Nanobody mutants against Ssed_2836

The target is the UPF0227 protein Ssed_2836 from Shewanella sediminis.

Target sequence: MILYLHGFDATSPGNHEKMRQLQFIDKDVRLVSYSTLHPKHDMQHLLNEVSRQLQQSDDSDPIIIGVGLGAYWAERIGFLNGIRSVLINPNLNPQENMVGRIDRPEEYADIAGKCVSEFRGKNQGKALVILSRKDQVNDNQSVSEQLGGFYQICWDEEQPHKFPVLASHLPQINLFKQA

Starting nanobody, numbered sequentially along the chain: EVQLVESGGGLVQAGGSLRLFCAASGFTFDDLIIAWLRQAPGKRREWVADIIFFGITMYADSVKDRFTISRDNAKNTVSLQMNSLKPEDTAIYFCARRLIGVGLGLSGGDDAYDYWGQGTQVTVSS

Structure prediction before any mutation:
């Protein structure tokens, strides 16, 4: 089973493109929708829904995959559920870059201050990070510096921030899921 | 060594309320995931609620909107406020420490927990 978390733009066609490509690895690909607008509510919703989906599956090696804001959540929800995650162009600073885009961006600061430094040491090697060099939204050099001590970093030379084409990374995602 | 002690159980009429307490000692409280579970006579132990760091909560569907889990880090306690009690809520209630990274809520069965309290009896009369 592969659980998929969309980015801030929940209606992006790249979500369906990635989900269809992931079906090459595992036929059971499930979108877990969330508001993107209400961080603490979204955390509560994602915890409940991901745990429910895991209970309904007999897969011994489930993974959670996310892009942008979805990768922010995939790391945290994956950690709390004890599953591997794949983080595509993760938004590591929603407390900063969601200011003016949502009503309560300070909720991300509270989440970040309580989760970030302790959980990655306990999550060592449990995520695979895929970063676009052409990403104009993220500072992916900074992302690689922050995460490289904990997780394997894979660079992509062609994809934009929304990462519509996973094809060249599917073999590595499959090996990571089975590890 | 981690130690968990439940209290606050008793006899209550249907529609009534009780508040259970779980006193925790022998560990760093901030990283703690505490759950409440219950075991009715002749049944398997079932998960009731989790509380994780900074007060994020999860509830079983059977108790959602009636039960509230909370934590007091200054007192090293977790509590379960149980409202609108029904006869089917009659059980021994346990607090337990959930292992980090083995799942939340219904996940993991009894093996998801490394320390258990002794339990406290809740009896709801009709």
């Amino acid at each position: 089973m592969i659980l998929y978390l969309h980015g801030f733009d929940a209606t992006s066609p790249g979500n369906h493109e990635k989900m269809r490509q992931l079906q090459f690895i595992d036929k059971d690909v499930r979108l877990v929708s969330y508001s993107t607008l209400h961080p603490k509510h979204d955390m509560q919703h994602l915890l409940n829904e991901v745990s429910r989906q895991l209970q309904q599956s007999d897969d011994s090696d489930p993974i959670i995959i996310g892009v942008g804001l979805g990768a922010y959540w995939a790391e945290r929800i994956g950690f709390l559920n004890g599953i591997r995650s794949v983080l595509i162009n993760p938004n590591l600073n929603p407390q900063e870059n969601m200011v003016g885009r949502i009503d309560r961006p300070e909720e991300y600061a509270d989440i970040a201050g309580k989760c970030v430094s302790e959980f990655r040491g306990k999550n060592q090697g449990k995520a695979l990070v895929i970063l676009s060099r052409k990403d104009q939204v993220n500072d992916n050099q900074s992302v690689s510096e922050q995460l490289g001590g904990f997780y394997q970093i894979c660079w992509d030379e062609e994809q934009p921030h929304k990462f519509p084409v996973l094809a060249s990374h599917l073999p590595q995602i499959n090996l990571f899921k089975q590890a | 060594e981690v130690q968990l002690v439940e209290s606050g159980g008793g006899l209550v009429q249907a529609g009534g309320s009780l508040r259970l307490f779980c006193a925790a000692s022998g560990f760093t409280f901030d990283d703690l995931i505490i759950a409440w579970l219950r075991q009715a006579p002749g049944k398997r132990r079932e998960w009731v609620a989790d509380i994780i760091f900074f007060g994020i909560t999860m509830y079983a569907d059977s108790v959602k909107d009636r039960f509230t889990i909370s934590r007091d880090n200054a007192k090293n306690t977790v509590s379960l406020q149980m409202n609108s009690l029904k006869p089917e809520d009659t059980a021994i209630y346990f607090c337990a420490r959930r292992l980090i990274g083995v799942g939340l809520g219904l996940s993991g069965g009894d093996d998801a927990y490394d320390y258990w309290g002794q339990g406290t009896q809740v009896t709801v009369s009709s």

Every structure and outcome here is a prediction from a modelled, scored interface, not a measurement.

What does I56->Y/G103->M, in the binder's CDR2 and CDR3, do to the starting design?

Result: The mutant is a poorer predicted binder. Binder I56 had rested against target M43, Q44 and L47, while G103 grazed target L80, N81 and G82. Both replacements add bulk and might crowd the interface, but there is no reliable pose to confirm this.

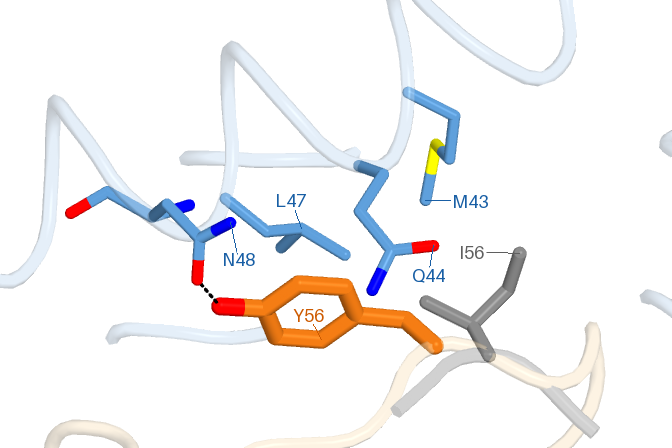
I56->Y beside target M43, Q44, L47 and N48, with the old side chain gray, the new one orange and target residues blue. Only one of the repeated predictions is pictured each time, with dashes for its possible hydrogen bonds; the text follows the consensus of the predictions, so the two can differ.

How does the start respond to M58->N/S107->T, in CDR2 and CDR3?

Result: The modelled interaction gets weaker. Binder M58 had leaned on target N48, and S107 just reached target Q55. The shorter, polar asparagine may cover less surface than methionine, though the mutant's placement is uncertain.

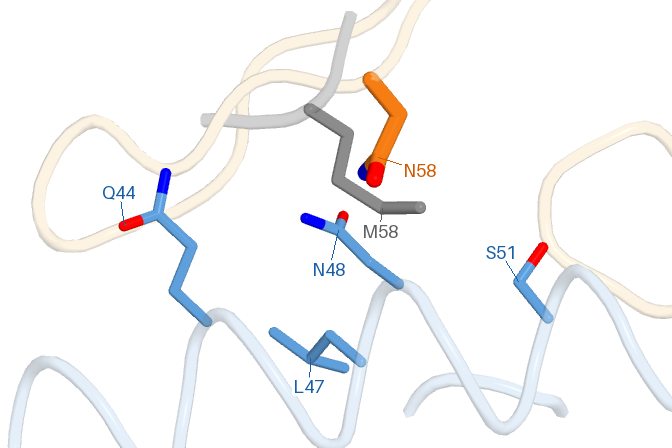
M58->N near target Q44, L47, N48 and S51.

What about G103->T/L104->F, at adjacent CDR3 positions?

Result: This pair is inferior by the score. Binder L104 had made a nonpolar contact with target L80, which G103 also skimmed. Two larger residues may fit badly there, but the model gives no dependable arrangement.

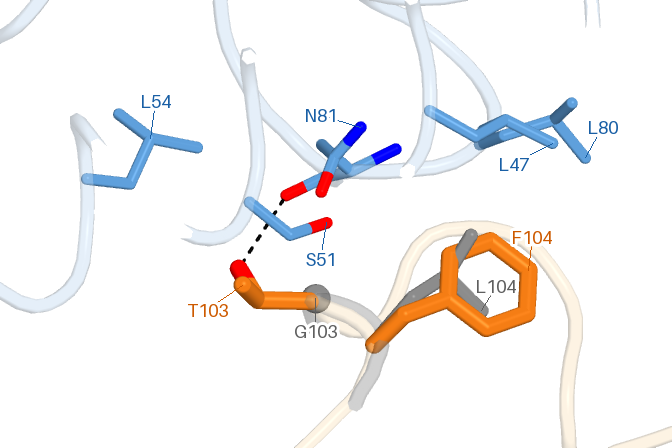
G103->T/L104->F near target L47, L54, L80 and N81.

Suppose CDR3 takes I100->F/L104->V, enlarging one side chain and shortening another?

Result: The score is essentially unchanged, and the start remains the running best. Binder I100 and L104 had met target F79 and L80, respectively. Both positions stay hydrophobic, but their new contacts cannot be assigned with confidence.

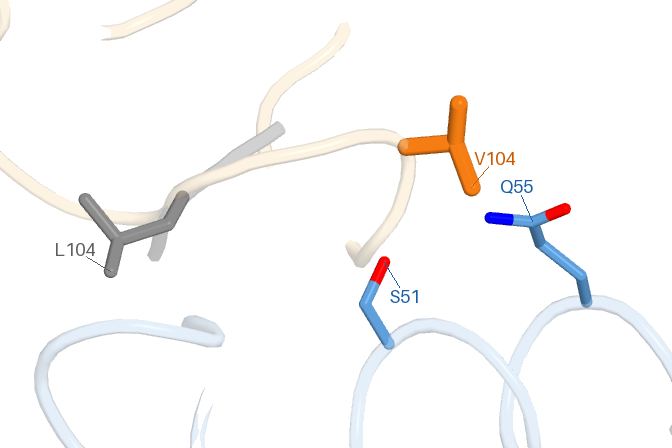
L104->V near target S51 and Q55, with the old binder laid onto the new pose.

What happens with S107->R alone, in CDR3?

Result: The modelled interaction gets far stronger, and this mutant becomes the running best. Serine had hardly reached target Q55, whereas arginine lies against target L54 and hydrogen bonds to the backbone of N81. Its long stem and hydrogen-donating tip appear to suit that mixed surface. In CDR2, binder F53 also gains target M43, and binder F54 gains target K40 and D110.

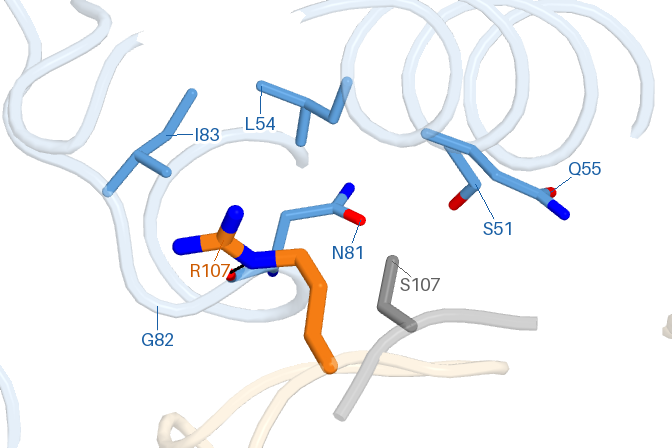
S107->R near target S51, L54, Q55 and N81.

With binder R107 in place, how does I100->F/L104->V fare?

Result: It is about level with the running best by the score and is not kept. Binder F100 contacts target L80 and V116 as well as F79, and V104 stays on target L80. Binder G103 gains a backbone hydrogen bond to that leucine, but F53 leaves it and I56 leaves target L47, so gains and losses may cancel.

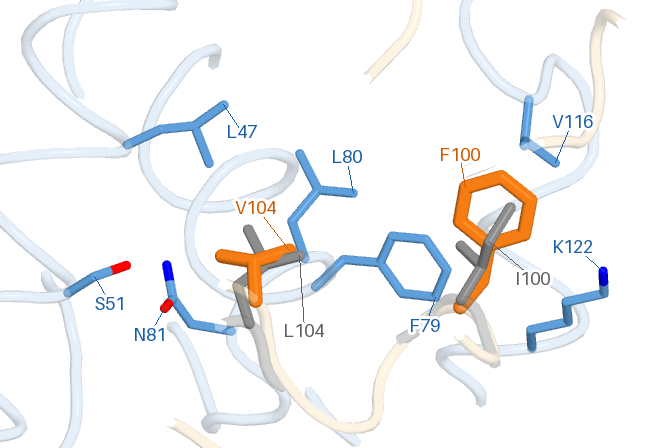
I100->F/L104->V near target L47, F79, L80 and V116.

And G55->D/L104->V, which puts an acidic residue in CDR2?

Result: This is a better predicted binder, and both mutations are carried forward. Binder position 55 has no persistent target contact before or after. Valine keeps leucine's contact with target L80, binder G103 forms a backbone hydrogen bond to the same residue, and R107 settles against target N81. The shorter valine may let the loop approach more closely, though the benefit cannot be assigned to either mutation alone.

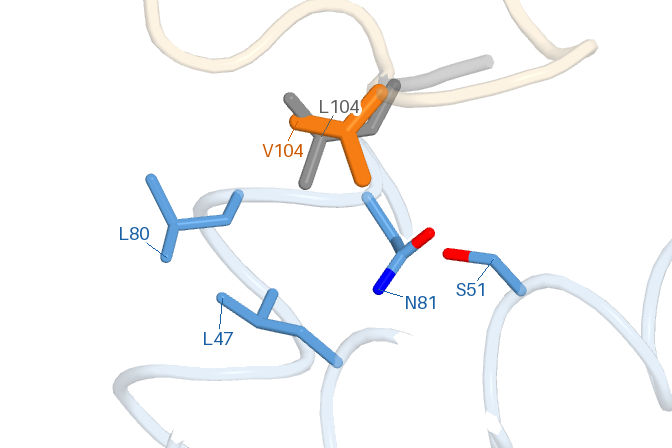
L104->V near target L47, S51, L80 and N81.

Where does T57->N/V104->M, in CDR2 and CDR3, rank?

Result: It is inferior to the running best by the score. Binder N57 retains the backbone hydrogen bond to target Q44, and M104 reaches target L47 in addition to L80. However, binder G103 loses its bond to target L80, and I56 loses target M43. The longer methionine may be propping the loop away.

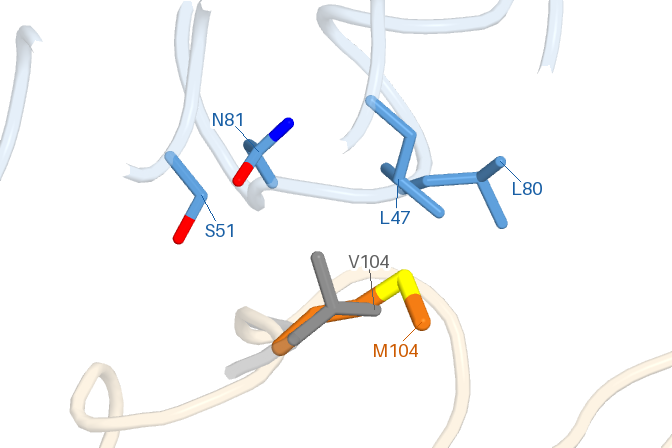
V104->M near target L47, S51, L80 and N81.

What if R107->F trades a charged CDR3 side chain for an aromatic ring?

Result: The modelled interaction gets slightly weaker, so arginine stays. Phenylalanine still meets target L54 and N81 and adds S51 and Q55, with a backbone hydrogen bond to target S51. Its ring cannot supply arginine's hydrogen bond to target N81. The small penalty suggests that packing provides much of this position's value.

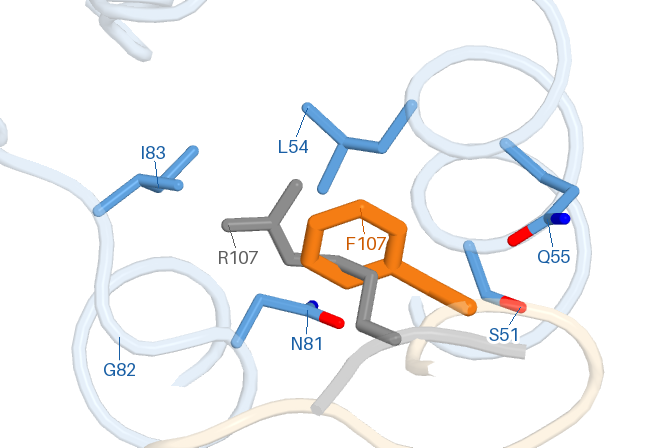
R107->F near target S51, L54, Q55 and N81.

How do two polar substitutions, I56->N/L106->S in CDR2 and CDR3, compare?

Result: They make a poorer predicted binder. Binder N56 keeps target Q44 and L47 but loses M43, and S106 only brushes target Q55, where leucine had packed. Binder F53 also loses target M43 and C115. Reduced nonpolar contact is a plausible cause.

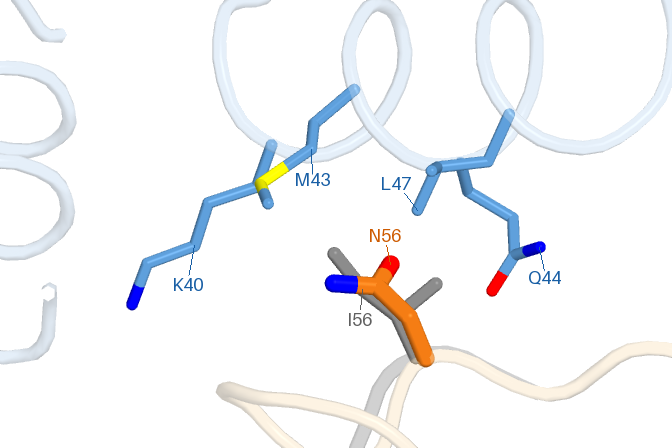
I56->N near target K40, M43, Q44 and L47.

What follows from I56->Q/R107->I, in the same two loops?

Result: The mutant is far inferior by the score. Binder I56 had covered target M43, Q44 and L47, and R107 had engaged target L54 and N81. No trustworthy pose emerges, so we can only infer that glutamine is too polar for its patch, or that isoleucine lacks the necessary reach.

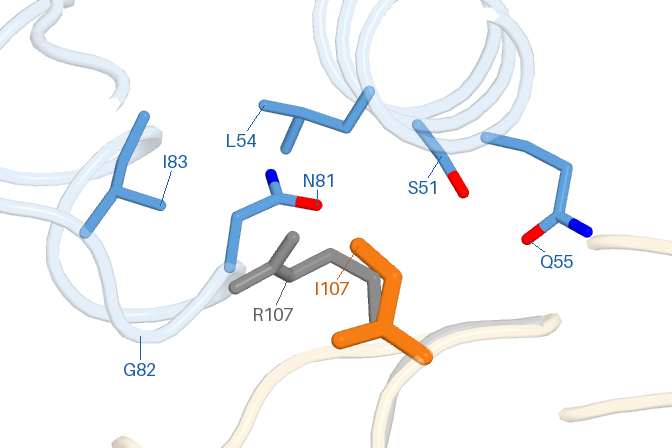
R107->I near target S51, L54, Q55 and N81.

What does M58->N/V102->M do, removing a methionine from CDR2 and adding one to CDR3?

Result: The modelled interaction weakens. Binder N58 holds on to target N48 but gives up L47. Binder M102 makes a backbone hydrogen bond to target L80, which valine had only skimmed, and G101 bonds to target L80 and G82. Lost packing, including binder V104 on target L80, may outweigh these new bonds.

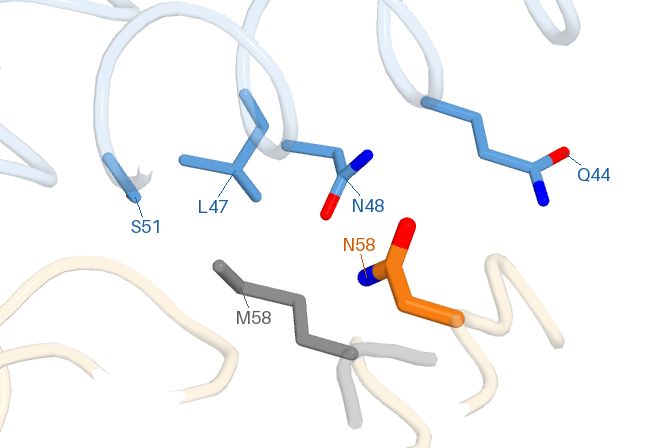
M58->N near target Q44, L47, N48 and S51.

What would you expect of I52->G/V104->F, in CDR2 and CDR3?

Result: It is a far poorer predicted binder. Binder I52 had lightly touched target L47, while V104 sat on target L80. Glycine could loosen CDR2 and phenylalanine could crowd CDR3, but the complex is too uncertain to tell.

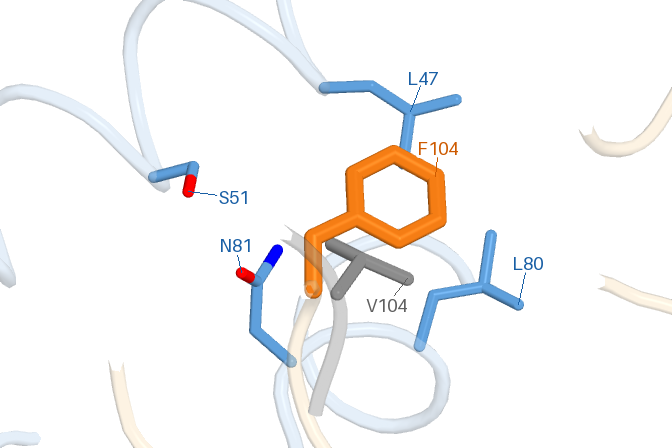
V104->F near target L47, S51, L80 and N81.

How about an aromatic residue in each of those loops, I52->Y/G103->W?

Result: The modelled interaction gets much weaker. Binder Y52 presses on target L47 and L80. W103, replacing the glycine that bonded to target L80, spreads over target L54, S60, P62, G82 and I83. The pose shifts: binder V104 leaves target L80, R107 loses target L54 and its bond to N81, and binder D31 nears the similarly charged target E118. The rings seem to find room at the expense of established contacts.

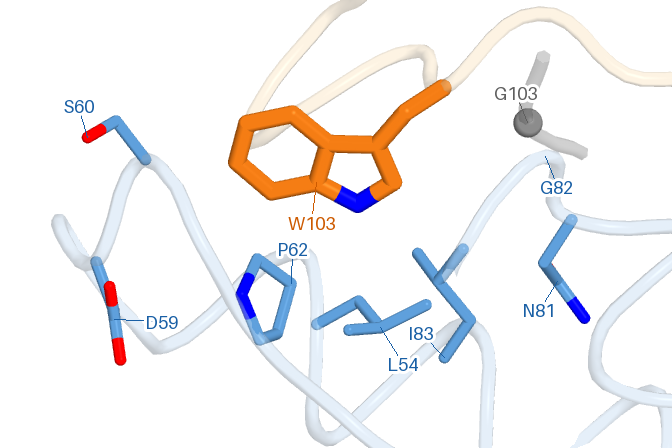
G103->W near target L54, S60, P62, G82 and I83, with the old binder laid onto the new pose.

What does the CDR3 mutation V104->F do by itself?

Result: By the score, it is inferior to the running best. The ring adds target L47 and N81 to valine's contact with L80. Meanwhile, binder F53 loses target C115, I56 loses target M43, and T57 loses its hydrogen bond to target Q44. Bulk here appears to disturb the seating of CDR2.

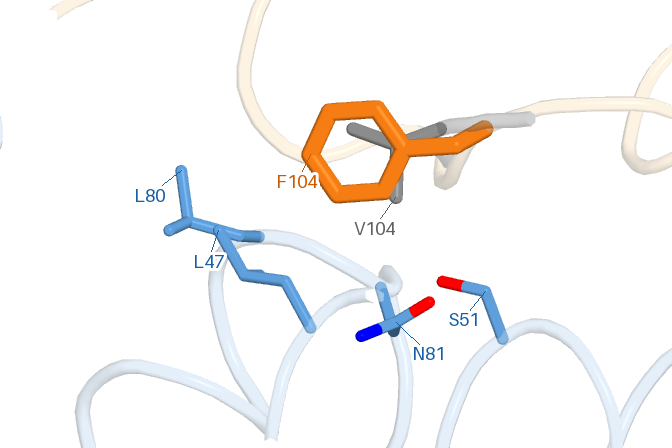
V104->F alone, near target L47, S51, L80 and N81.

How does I100->L/L106->A, within CDR3, turn out?

Result: It is superior by the score and becomes the running best. Binder L100 keeps the hydrophobic contact with target F79, and the smaller A106 still meets target Q55. Binder T57 gains a backbone hydrogen bond to target N48, while F53 and F54 lose target L80 and M43, respectively. These contacts do not clearly explain the gain, and neither mutation is tested alone.

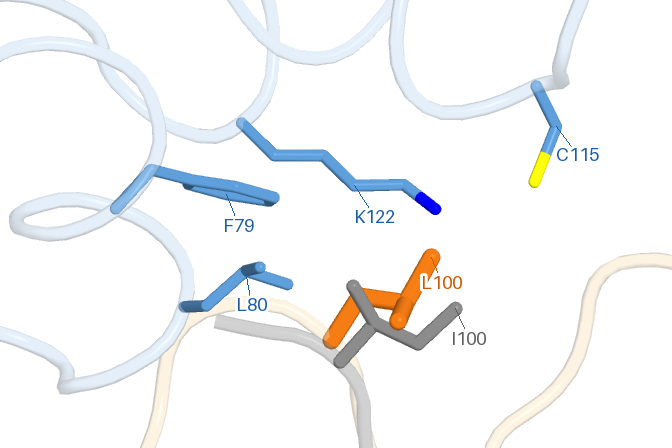
I100->L near target F79, L80, C115 and K122.

The best design overall carries G55->D/I100->L/L104->V/L106->A/S107->R. It is a far better predicted binder than the start, with a confidently modelled interface.

Its sequence: EVQLVESGGGLVQAGGSLRLFCAASGFTFDDLIIAWLRQAPGKRREWVADIIFFDITMYADSVKDRFTISRDNAKNTVSLQMNSLKPEDTAIYFCARRLLGVGVGARGGDDAYDYWGQGTQVTVSS

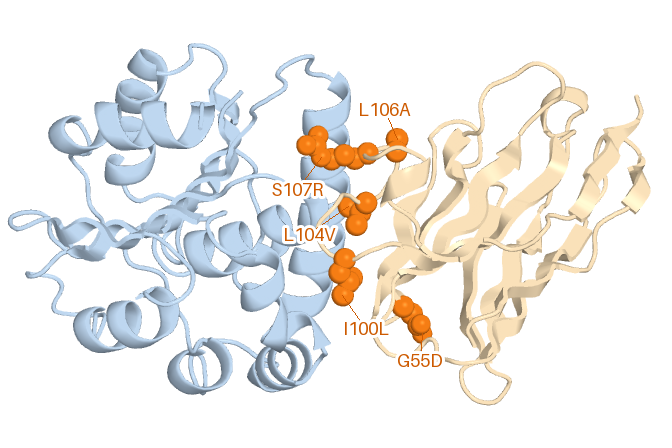
The whole final complex, with the target pale blue, the binder pale orange and side chains that differ from the start as orange spheres.

So what does this target want from a binder? The predictions most clearly favor a large side chain at binder position 107 that reaches target L54 and N81, with arginine slightly ahead of phenylalanine. Elsewhere in CDR3 they favor modest size: L100 on target F79, G103 and V104 at target L80, and A106 on target Q55, although much of that evidence comes from paired mutations.

In CDR2, the favored design has aromatic F53 and F54 around target M43, I111 and K114, hydrophobic I56 and M58 along the target helix from M43 to N48, and the T57 backbone bonded to target Q44 and N48. Binder D31 adds a salt bridge to target K114. The predictions disfavor phenylalanine at binder position 104 and, in the pairs tried, polar replacements at 56 or 58, larger residues at 103, and glycine or tyrosine at 52. They favor keeping both loops seated over adding contacts at any one position.